# A nanobody against a SnoaL-like polyketide cyclase

A lone tryptophan marks a site where helix, strand and loop meet on the target, a SnoaL-like polyketide cyclase from Actinomycetes. The binder is a nanobody, numbered sequentially along its chain and not by an antibody scheme.

Target sequence: MSPEENKAIVANYLEQAWGKGDWAVAEEVVADDVVFHDQIREGDLPAGREGMREAMRRISTGLPDFTMDVHELIAEGDFVVIRWSSTGTHNGFFNGFPATGRSVTLESISIVRLKDGRIVEGWQEADQFGAARQLGMLPKGNMPKPMAWLVVKGIRLKDRLSRRGRTA

Starting binder: QVQLVESGGGLVQPGGSLRLSCAASGSISRFGRMGWYRQAPGEQRESVASMLIVTVPTYADSVKGRFTISRDNAKNTVALQMNSLKPEDTAVYYCHAQRFKMGGNLDYWGQGTQVTVSS

Every structure here is modelled, and every outcome is predicted from those models rather than measured.

At the start, the binder's CDR1 reaches target E15, D69 and H71, while CDR2 lies across a helix and a strand. CDR3 forms backbone hydrogen bonds with target F66 and M68. Each variant is built on the running best, initially this design, and compared with it.

## K to R at position 101 and M to L at position 102

Binder K101 rests against target T67. Binder M102 touches target S60 and F66 and bonds to the F66 backbone. The double mutant should bind about as well as the running best, and is not carried forward.

The arginine adds target D65, while the leucine trades target S60 for W18 and keeps the backbone bond. These conservative replacements may each matter little, or they may cancel.

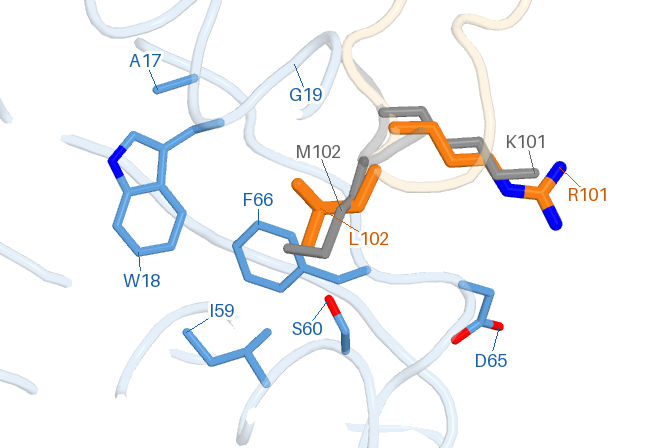
K to R at position 101 and M to L at position 102, with old side chains gray, new ones orange, and target residues including W18, S60, D65 and F66 blue. The close-ups each come from a single predicted structure, whose polar contacts are dashed; a bond that most other predictions lack is treated as absent in the text.

## R to H at position 30 and F to Y at position 100

Binder R30 lies against target D69. Binder F100 contacts target L14, E15 and G19 and pairs its backbone with that of M68. The variant is dropped, with far worse binding predicted.

The model finds no reliable placement for it. Histidine may suit the aspartate less than arginine does, or the tyrosine hydroxyl may fit badly against the helix. The two effects cannot be separated.

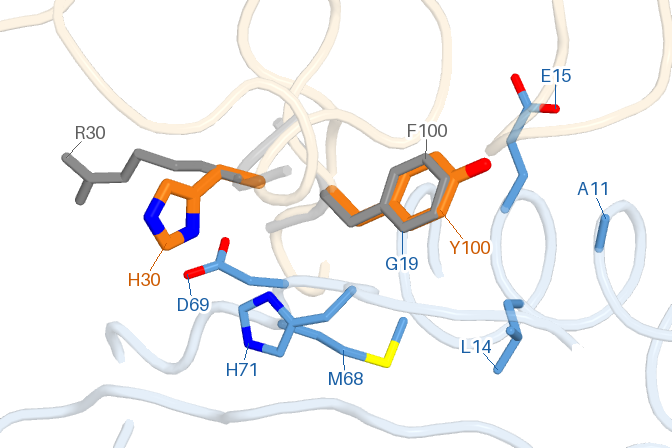
R to H at position 30 and F to Y at position 100, with target L14, E15, M68 and D69.

## M to P at position 102

Binder M102 meets target S60 and F66 and is hydrogen-bonded to the latter's backbone. Proline here greatly weakens predicted binding and is discarded.

No dependable complex emerges. Proline lacks an amide hydrogen and restricts the backbone, so it probably disrupts the pairing with target F66.

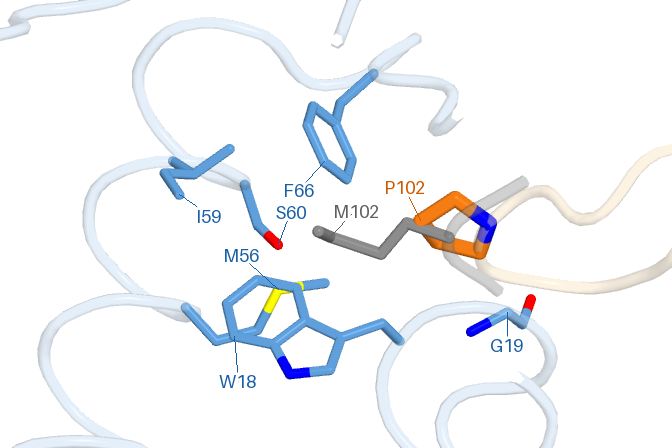
M to P at position 102, with target W18, I59, S60 and F66.

## I to T at position 53

Binder I53, in CDR2, sits on a hydrophobic patch formed by target A11, V70 and L73. Modelling the replacement suggests much poorer binding, so isoleucine stays.

The variant's position on the target is uncertain. Threonine likely covers less of the patch while placing a hydroxyl among side chains that cannot hydrogen-bond to it.

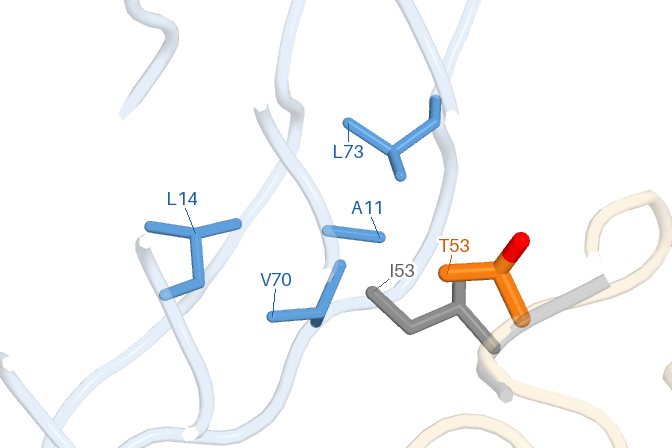
I to T at position 53, with target A11, L14, V70 and L73.

## T to V at position 55

Binder T55, also in CDR2, only grazes target K7, A8 and L73. With valine in its place, binding is expected to improve greatly, and this variant becomes the running best.

Valine settles against those same residues. It resembles threonine in shape but has a methyl in place of the hydroxyl, which probably suits alanine, leucine and the hydrocarbon stem of lysine.

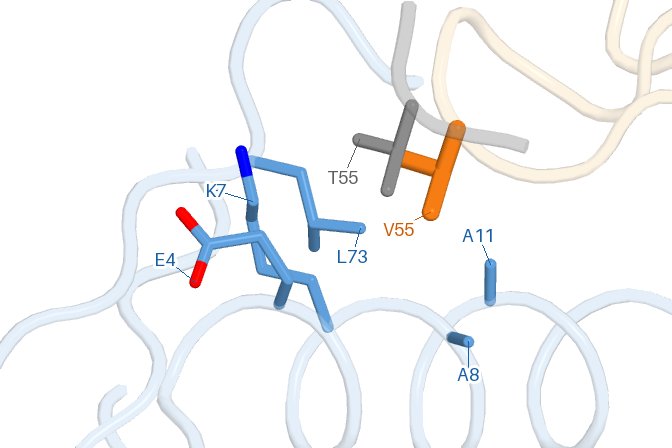
T to V at position 55, with target K7, A8, A11 and L73.

## R to H at position 99

Binder R99, in CDR3, leans on target T67 and forms a salt bridge with D69. Histidine leaves the predicted hold far looser and is rejected.

The complex cannot be modelled with confidence. Shorter and mostly uncharged at neutral pH, histidine is unlikely to sustain the salt bridge.

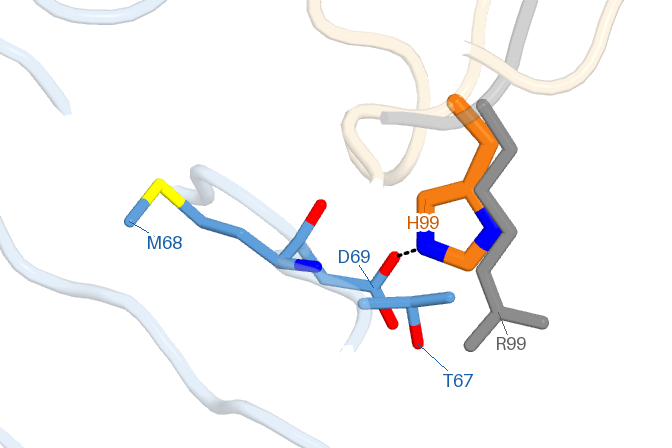
R to H at position 99, with target T67, M68 and D69.

## I to L at position 53

In the running best, binder I53 contacts target A11 and V70. The leucine mutant is predicted to bind more avidly and becomes the running best.

Leucine keeps the same partners, and neighbouring binder L52 gains contact with target N12. Moving the side-chain branch away from the backbone may let CDR2 seat more comfortably while keeping the patch covered.

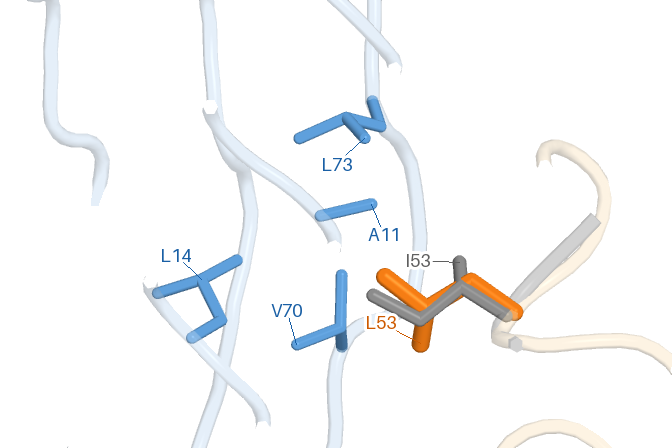
I to L at position 53, with target A11, L14, V70 and L73.

## R to I at position 99

Binder R99 still touches target T67 and pairs with the charge of D69. This variant is predicted to bind worse and is dropped.

Isoleucine retains the T67 contact but loses the salt bridge. Binder S29 and N105 also lose their hydrogen bonds to target H71 and G19, respectively, and binder R30 leaves target D69. The arginine may therefore help position other parts of the interface.

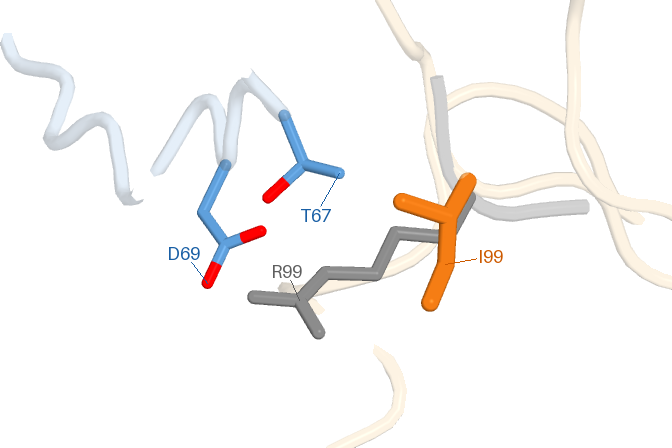
R to I at position 99, with target T67 and D69.

## L to Q at position 52 and K to D at position 101

Binder L52 lies along target A11, N12 and E15, and binder K101 meets target D65 and T67. Together the replacements sharply weaken computed binding, and neither is kept.

No trustworthy arrangement is found. Aspartate could repel target D65, and glutamine could spoil nonpolar packing on the helix. Either or both may be responsible.

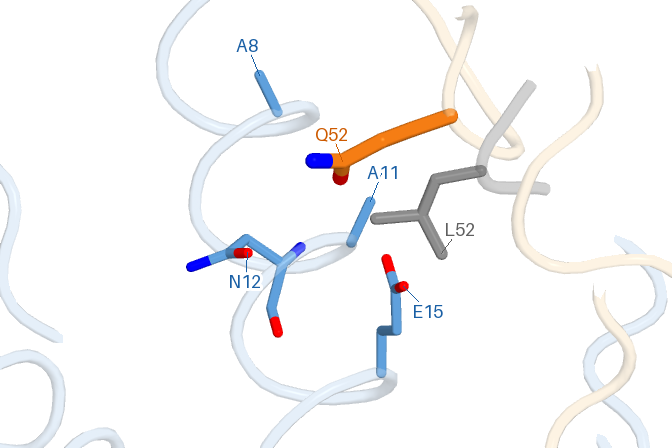
L to Q at position 52, with target A8, A11, N12 and E15.

## R to S at position 99

The long side chain of binder R99 engages target T67 and D69. Modelling serine here suggests much poorer binding, so arginine remains.

Serine makes no lasting contact with the target. Binder L53 gains target L73 and binder F100 gains packing on target L14 and M68, but binder S29 and N105 lose their hydrogen bonds and binder V55 parts from target A11. Serine may fare worse than isoleucine because it gives up packing as well as charge.

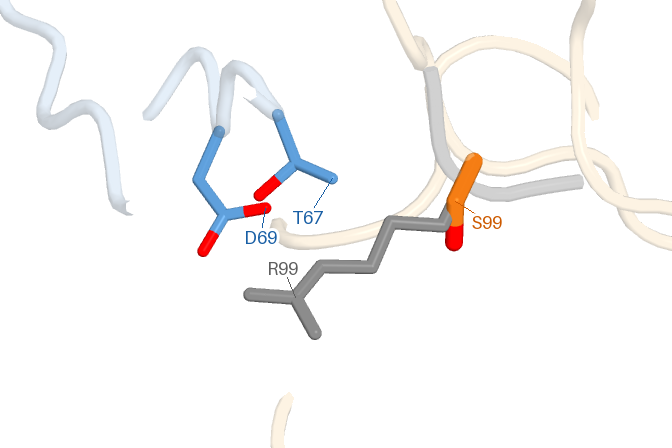
R to S at position 99, with target T67 and D69.

## F to W at position 100 and M to L at position 102

Binder F100 now touches target E15, W18 and G19, while binder M102 touches target W18, S60 and F66. With both replaced, binding is expected to improve, and the pair enters the running best.

The tryptophan adds packing on target L14 and M68, the leucine keeps methionine's partners, and the backbone bonds survive. Binder L53 gains target L73, while binder N105 loses packing on target G19. The larger ring plausibly fills the space between helix and strand, although no variant tests either replacement alone.

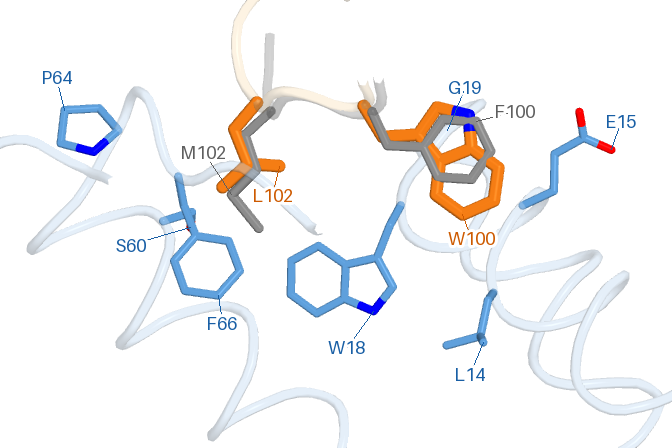
F to W at position 100 and M to L at position 102, with target L14, E15, W18, S60 and F66.

## L to T at position 53 and N to V at position 105

Binder L53 covers target A11, V70 and L73, and binder N105, in CDR3, hydrogen-bonds to the backbone of target G19. The replacements leave the modelled hold far looser and are set aside.

The binding geometry is unresolved. Threonine at position 53 is unfavorable by itself in the starting design and may be so again. Valine also lacks asparagine's hydrogen-bonding side chain, but its share of the loss is unknown.

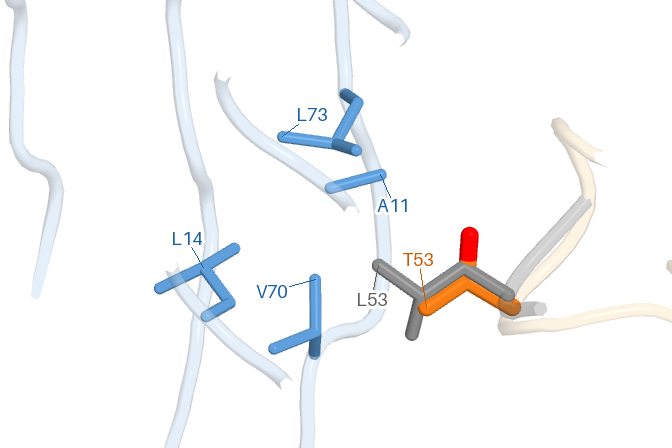
L to T at position 53, with the variant laid onto the earlier design's pose beside target A11, L14, V70 and L73.

## G to Y at position 103

Binder G103, in CDR3, just brushes target P64. The tyrosine mutant is expected to bind less avidly than the running best and is not adopted.

Tyrosine gains contact with target S60, so the contacts do not explain the loss. The loop may depend on backbone angles that glycine adopts more easily.

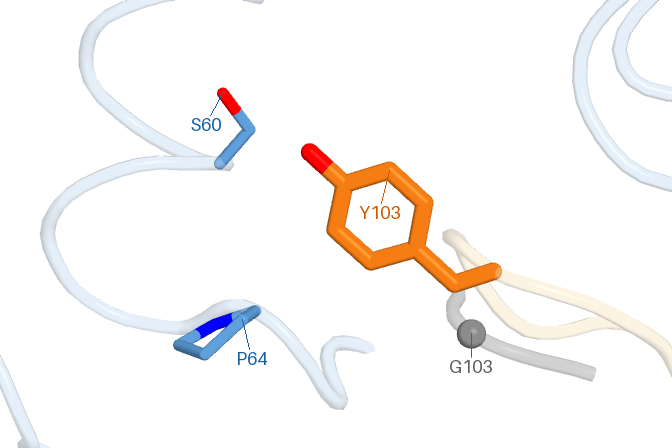
G to Y at position 103, with target S60 and P64.

## R to K at position 30

Binder R30, in CDR1, rests on target D69. The lysine variant brings no clear predicted gain or loss, and the running best stands.

Lysine makes the same contact, suggesting that either long, positive side chain serves beside this aspartate.

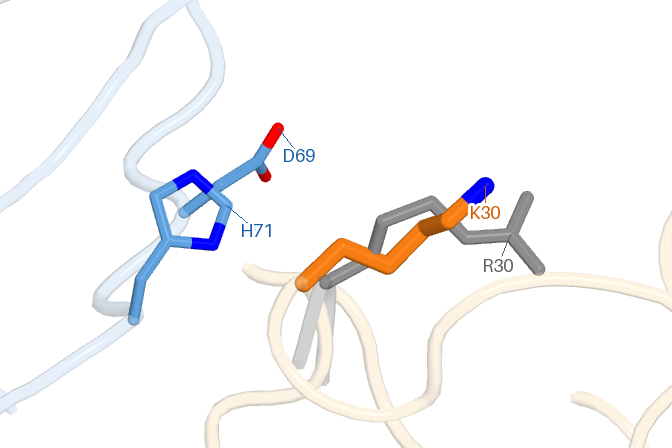
R to K at position 30, with target D69 and H71.

## R to E at position 33 and L to I at position 53

Binder R33, in CDR1, forms a salt bridge with target E15, and binder L53 sits on target A11, V70 and L73. This combination greatly weakens predicted binding and is discarded.

The model cannot place the variant reliably. Reversing the charge opposite E15 probably turns attraction into repulsion, but the return to isoleucine also undoes an earlier gain, so the loss cannot be assigned to one replacement.

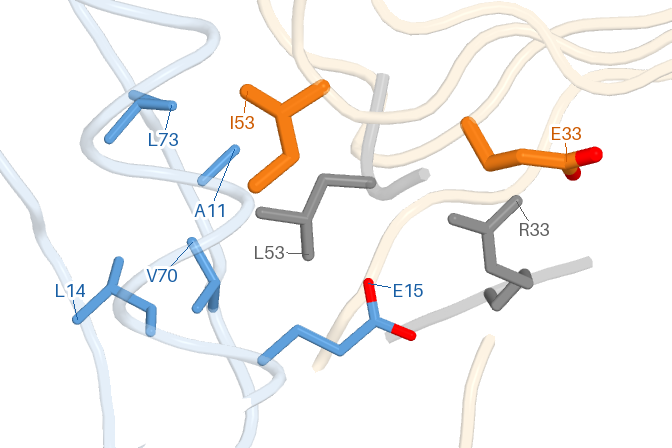
R to E at position 33 and L to I at position 53, with target A11, E15, V70 and L73.

## L to G at position 102

Binder L102 nestles among target W18, S60 and F66 and bonds to the F66 backbone. Modelling glycine suggests poorer binding, so leucine is retained.

The backbone bond persists, but the side-chain contacts vanish. Binder S29 and K101 also lose packing on target H71 and T67, respectively. This position appears to contribute through its side chain as well as its backbone.

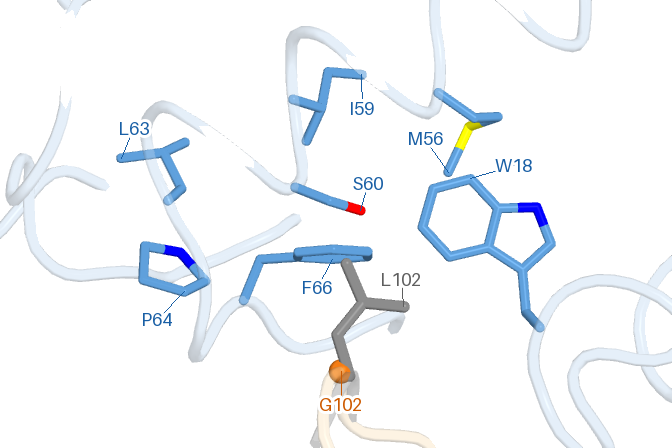
L to G at position 102, with target W18, I59, S60 and F66.

## The final design

The overall best carries I to L at position 53, T to V at position 55, F to W at position 100 and M to L at position 102. It is predicted to bind far better than the start, and its interface is modelled with confidence.

Final binder: QVQLVESGGGLVQPGGSLRLSCAASGSISRFGRMGWYRQAPGEQRESVASMLLVVVPTYADSVKGRFTISRDNAKNTVALQMNSLKPEDTAVYYCHAQRWKLGGNLDYWGQGTQVTVSS

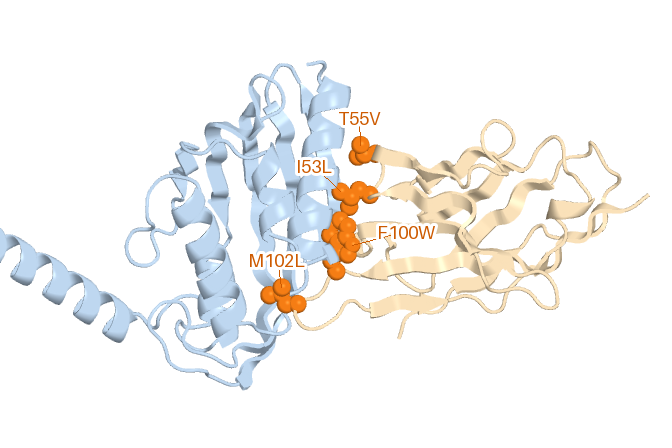
The whole final complex, with the target pale blue, the binder pale orange and the side chains that differ from the start as orange spheres.

## What this target wants from a binder

The predictions favor an aliphatic CDR2 against the target surface around A8, A11, V70 and L73. Leucine is preferred to isoleucine at binder position 53, and valine suits position 55. Threonine is much less favorable at both.

In CDR3, they favor backbone pairing with target F66 and M68, supported by a large aromatic side chain at binder position 100 and a hydrophobic one at 102, both against target W18. Tryptophan with leucine is the best combination tried. Proline or glycine at binder position 102, and tyrosine in place of glycine at 103, are best avoided.

They also favor positive side chains facing the target's acids: arginine at binder position 99 and arginine or lysine at 30 for target D69. Histidine, isoleucine and serine at 99 all lower predicted binding. Binder R33 opposite target E15 and binder K101 beside target D65 look worth keeping too, although the evidence against acidic residues at those positions comes only from paired replacements.